# Design review: a minibinder against Transmembrane protein 256

Target sequence: MDSLRAVYRFVSWPVTRVVEKTIEVPTKSSGGGYAKLAGVLGATAIAALAYSAHGKNAEKSEERRHTFKSGADIHILHSLALLGVRSSRFPQLTASLLLTGTILFSGTCYYTALSNDNRFVRIAPIGGVTLILAWLSFAL

Starting binder sequence: QVSDEELMRILAIFIKPFIEALREADRQGREITLFEVFDYMMADPETAAAFERFDQYMDEQAERQRQQ

The site on Transmembrane protein 256 was mostly helical, and the 68-residue binder met it with three helices. Helix 1 covered a hydrophobic patch around target Phe90, Leu93 and Leu140, helix 2 lay along target Arg5 to Trp13, and helix 3 reached target Leu4, Arg122, Pro125 and Ile126.

All structures were computed, so the binding outcomes drawn from them are predictions rather than measurements. Each design was compared with the parent sequence, meaning the best one up to that point.

## The target's arginines and neighboring surfaces

The first design carried Q1H+D39N. Binder Gln1 had no lasting target contact, while Asp39 formed a salt bridge with target Arg9. The ranking was essentially unchanged, and the parent sequence stayed. Asn39 hydrogen-bonded to the same arginine and binder Glu52 gained a salt bridge with target Arg5, which may have offset the lost charge pair.

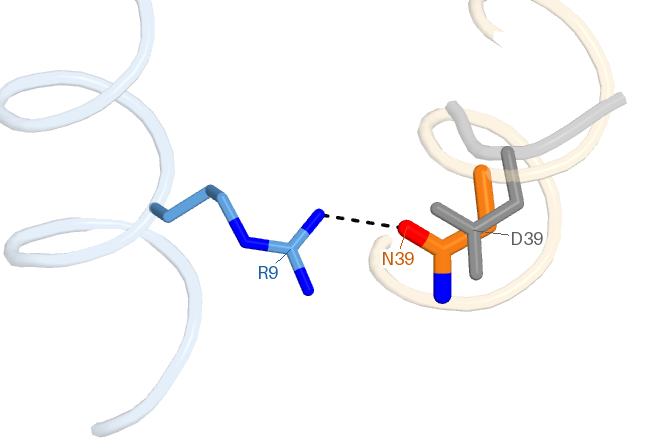
D39N beside target Arg9, with the old side chain gray, the new one orange and the target blue. Only one of the repeated predictions is pictured each time, with dashes for its possible hydrogen bonds; a bond that most other predictions lack is treated as absent in the text.

M58A shortened a helix 3 methionine that had rested against target Arg122 and Pro125. The modelled interaction got stronger, and the substitution was carried forward. Ala58 still met Arg122, while binder Phe14 and Phe54 gained contact with target Val129. The smaller side chain probably let these aromatic rings settle closer.

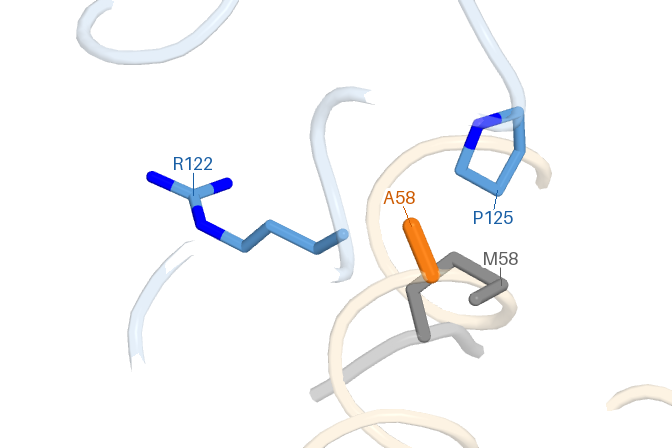
M58A with target Arg122 and Pro125.

T33L replaced a binder loop threonine that had only grazed target Leu93. This design ranked level with the parent sequence and was set aside. Leu33 brushed target Thr16, Glu20, Gln92 and Leu93, apparently burying too little of itself on this largely polar rim to matter.

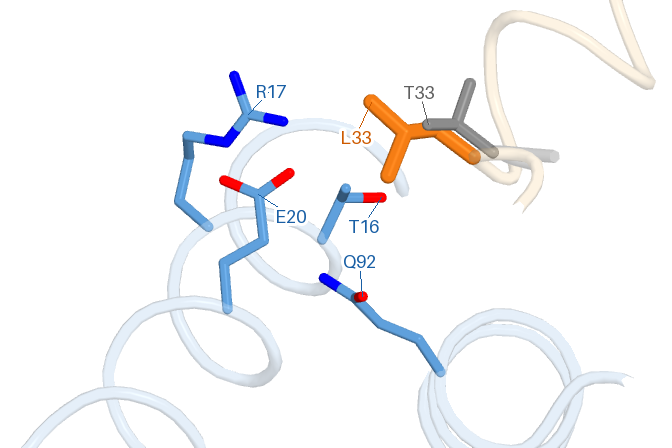
T33L with target Thr16, Arg17, Glu20 and Gln92.

E52V removed a helix 3 charge that had been in marginal contact with target Met1. It ranked lower and was dropped. Val52 lay against Met1, but binder Asp55 lost its own contact there. Giving up an acid near an arginine-rich surface may have contributed.

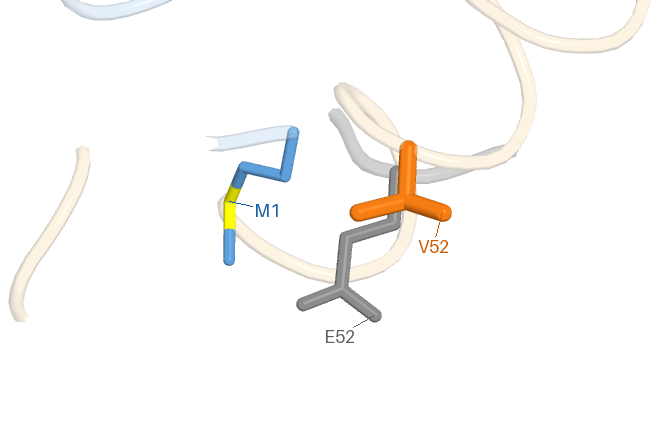
E52V beside target Met1.

## The Phe90 patch and the binder's periphery

In D26R+L34A, binder Asp26 had formed a salt bridge with target Arg89, and Leu34 had nestled among target Tyr8, Ser12, Leu93, Ser96, Leu97 and Thr100. The modelled interaction got weaker, so the pair was not kept. Arg26 touched target Phe90 but put a positive charge near Arg89. Ala34 retained target Ser96 and Leu97, hydrogen-bonding to the serine through its backbone. Repulsion or reduced packing could have been responsible, but the two were not separated.

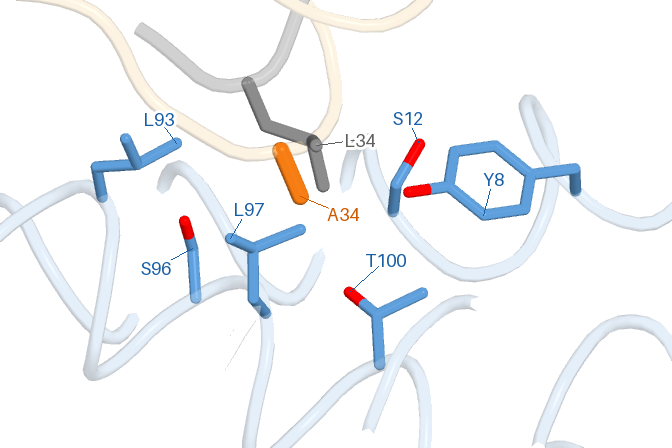
L34A among target Tyr8, Ser12, Leu93, Ser96, Leu97 and Thr100.

Q67R changed a glutamine near the binder's C terminus that had no persistent partner on the target. The ranking held steady, and the parent sequence was retained. Arg67 found no partner either, which likely explains the indifference.

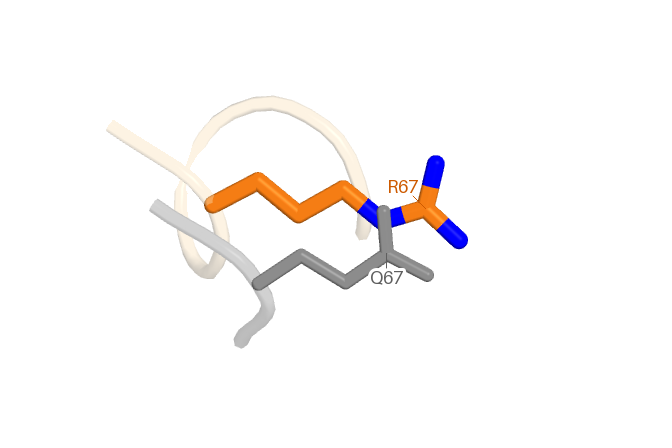
Q67R, with no target residue near enough to draw.

I32E put an acid in place of a binder loop isoleucine that had leaned on target Phe90. The design ranked far lower and was discarded. Glu32 only skimmed target Leu93, while binder Glu31 took up the Phe90 contact and hydrogen-bonded to the backbone of target Gln92 and Leu93. Those polar contacts seemed a poor exchange for hydrophobic cover over the ring.

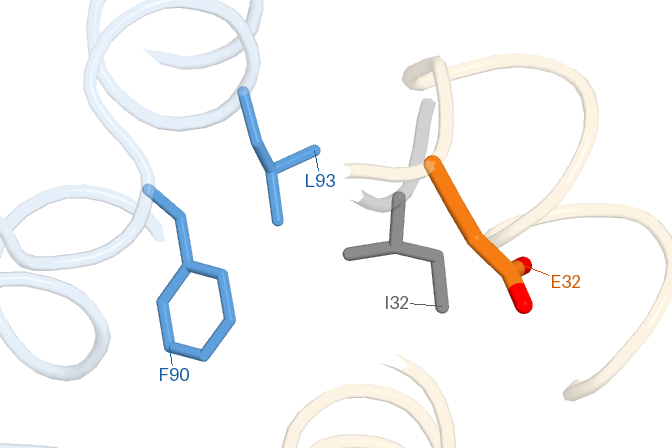
I32E with target Phe90 and Leu93.

R23H+D26A+I32Y altered binder Arg23, which had no regular target contact, together with Asp26 and Ile32, the partners of target Arg89 and Phe90. A weaker modelled interaction ruled it out. His23 stayed free, Ala26 could not form the salt bridge, and Tyr32 left Phe90 to binder Glu31. The resemblance to I32E suggested that isoleucine's shape helped position the loop, although the tyrosine was not tested alone.

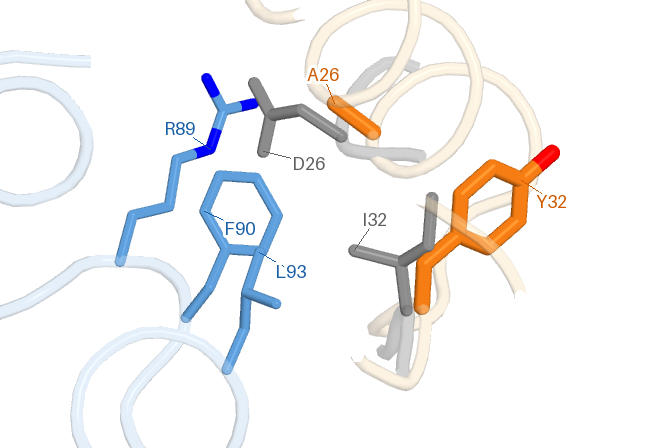
D26A and I32Y with target Arg89, Phe90 and Leu93.

## The target's N terminus and the flanks of the site

D26R+F35V+D55E spanned all three binder helices. Asp26 had paired with target Arg89, Phe35 had lain against target Arg9 and Trp13, and Asp55 had touched target Met1 and Leu4 while pairing with Arg122. The design ranked higher and became the parent sequence. Arg26 lay against Arg89 despite their like charges, and Val35 kept Trp13. Glu55 held the salt bridge, met target Ser3 and hydrogen-bonded to the Leu4 backbone. Its extra reach was a plausible benefit, but no substitution could be credited individually.

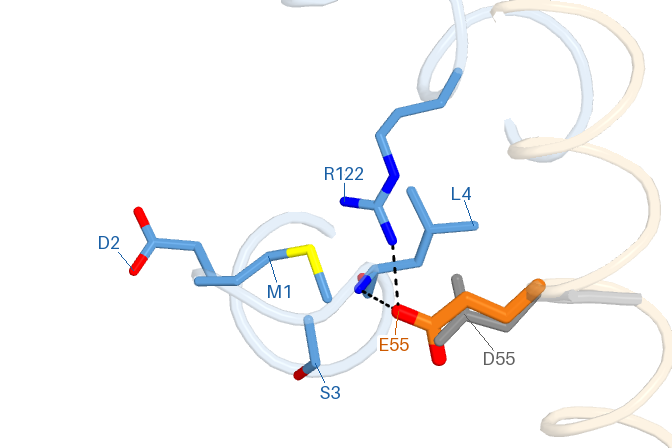
D55E with target Met1 through Leu4 and Arg122.

Next came I15H+E31L+A62M. Binder Ile15 had contacted target Leu136, Glu31 had hovered along target Arg89 to Leu93, and Ala62 had met target Arg122. The modelled interaction got much weaker, and none was kept. His15 scarcely reached Leu136, Leu31 only brushed Arg89, and Met62 lay against target Asn118, Arg119 and Val121. Binder Ala58 also lost target Pro125. Polarity at position 15 and bulk at 62 were both possible causes.

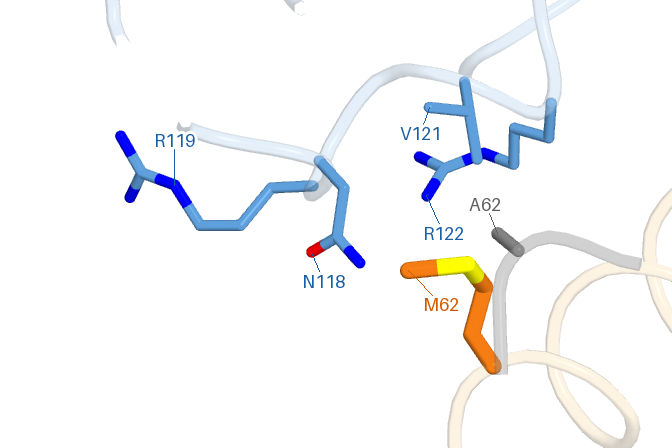
A62M with target Asn118, Arg119, Val121 and Arg122.

A25I+Q65V changed binder Ala25, which had sat against target Phe90, and Gln65, which had lightly touched target Asn118 and Val121. It ranked below the parent sequence and was dropped. Val65 still grazed Asn118, but Ile25 had no stable contact, and binder Leu22 lost target Phe90, Ser137 and Leu140. The branched isoleucine may have pushed this end of helix 1 away.

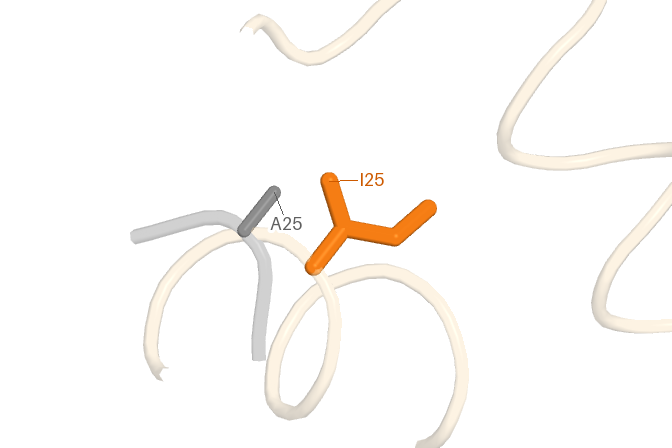
A25I with the old binder overlaid on the new pose and no target residue close enough to draw.

In I19M+E55S, binder Ile19 had touched target Leu140, while Glu55 had engaged target Ser3, Leu4 and Arg122. The modelled interaction weakened, leaving the parent sequence in place. Met19 preserved its contact, but Ser55 lost both the hydrogen bond and the salt bridge. That made the short, neutral serine the likelier cause, without isolating it.

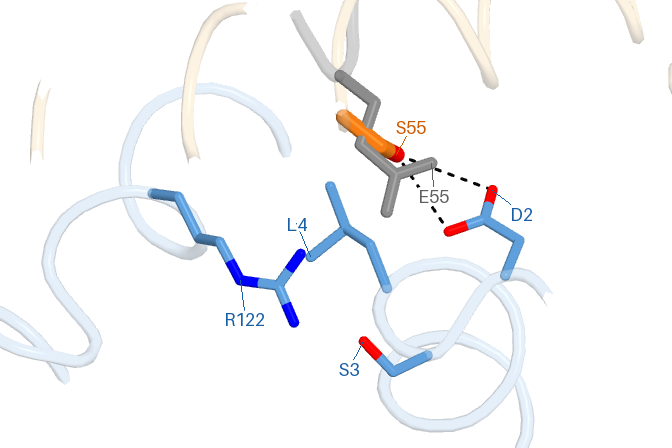
E55S with target Asp2, Ser3, Leu4 and Arg122.

## Along binder helix 2

L34A was then made alone, trimming a leucine that had contacted target Ser12, Leu93, Ser96, Leu97 and Thr100. The design ranked higher and was adopted. Ala34 made a backbone hydrogen bond to target Tyr8, binder Val35 reached target Ser12, and binder Met41 reached target Leu133, suggesting that the helix had reseated. Arg26 had also been present in the lower-ranked D26R+L34A design, so the different result probably depended on Val35, Glu55 or both.

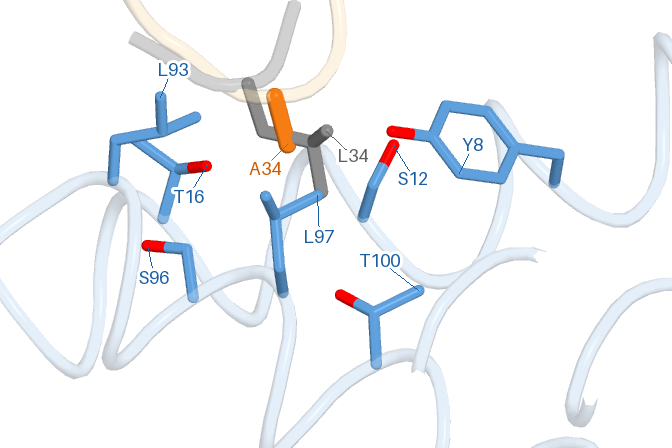
L34A with target Tyr8, Ser12, Thr16, Leu93, Ser96, Leu97 and Thr100.

A43S added a hydroxyl to a helix 2 residue with no sustained target contact. The modelled interaction stayed about the same, and alanine was retained. Ser43 likewise remained outside the interface, presumably with nothing there to bond to.

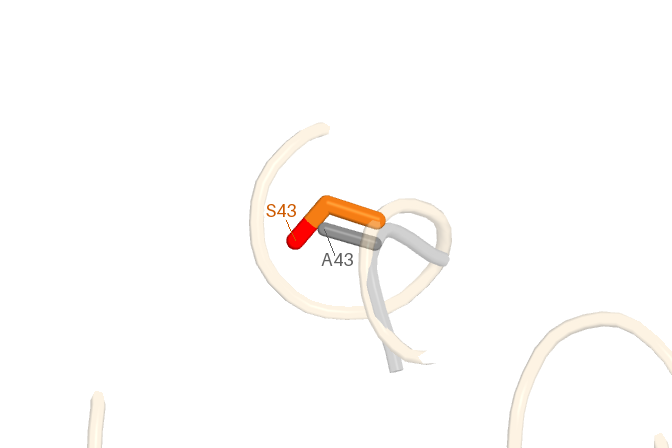
A43S, with no target residue within drawing distance.

## Along binder helices 1 and 3

P17K+R66E replaced binder Pro17, which had not engaged the target, and Arg66, which had skirted target Asn118 and Arg119. This pair ranked higher and entered the parent sequence. Lys17 made no lasting contact and Glu66 only grazed Asn118, so direct contacts did not explain the gain. Removing a proline may have steadied helix 1, or the acid may have suited the nearby positive charge.

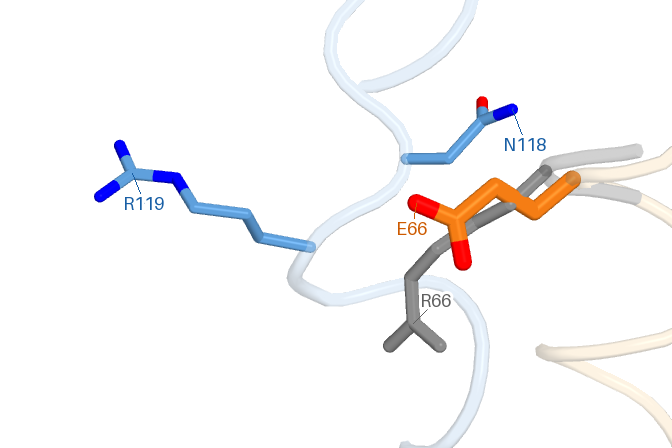
R66E near target Asn118 and Arg119.

R26K+F38N+E55D followed. Binder Arg26 had met target Arg89 and hydrogen-bonded to the Leu140 backbone, Phe38 had lain across target Arg5, Tyr8 and Arg9, and Glu55 had bonded to the backbone of target Leu4. The design ranked far lower and was rejected. The binder could not be placed reliably, so its new contacts were unknown. Losing the aromatic ring was the most drastic chemical change, though its share remained uncertain.

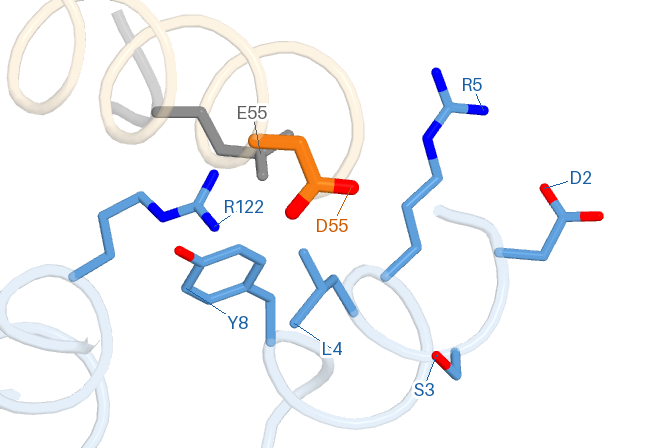
E55D with target Asp2 through Arg5, Tyr8 and Arg122.

E55Y exchanged the binder glutamate at the target's Leu4 backbone for an aromatic residue. The modelled interaction became far weaker, and glutamate stayed. Tyr55 touched target Leu4, Arg122 and Ile126 but lacked the hydrogen bond. Binder Phe51 lost Ile126, and binder Ala34 lost its bond to target Tyr8, suggesting that the ring disturbed the wider fit.

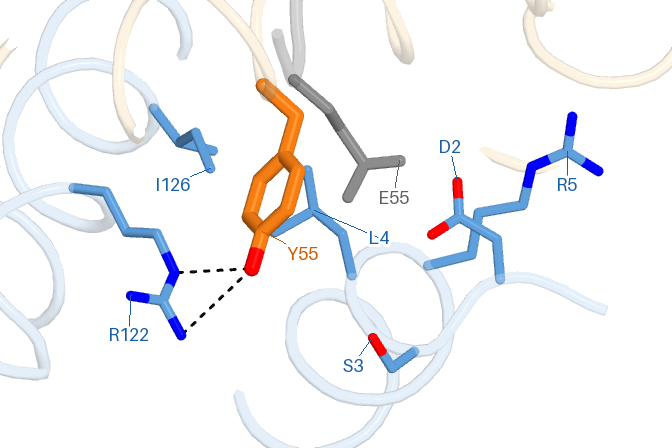
E55Y with target Asp2 through Arg5, Arg122 and Ile126.

## The whole interface

The best design carried P17K+D26R+L34A+F35V+D55E+M58A+R66E. It ranked far higher than the start, and its interface was predicted with confidence.

Final binder sequence: QVSDEELMRILAIFIKKFIEALREARRQGREITAVEVFDYMMADPETAAAFERFEQYADEQAERQEQQ

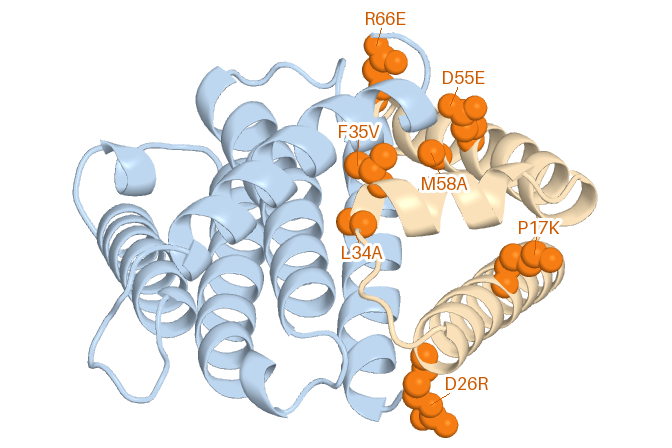
The final complex, with the target pale blue, the binder pale orange and side chains that differ from the start as orange spheres.

The predictions favored a broad hydrophobic face. Binder Phe14, Ile15, Phe18, Ile19 and Leu22 covered the target from Val129 to Leu140, while binder Ala25 and Ile32 met target Phe90. Binder Phe38 lay against target Tyr8 and its neighboring arginines, and binder Phe51 and Phe54 shared target Ile126. Several of these positions were never varied, so their importance was inferred from contacts alone.

Around that face, the predictions favored alanine at binder position 58, and at 34 once Val35 and Glu55 were present. Glutamate at 55 reached the backbone of target Leu4, and binder Asp39 and Asp59 paired with target Arg9 and Arg122, although asparagine appeared tolerable at 39. The clearest things to avoid were an acid at binder position 32, tyrosine at 55 and valine at 52. Combined substitutions also argued, less firmly, against bulk at 25 or 62, polar residues at 15 or 38, and serine at 55.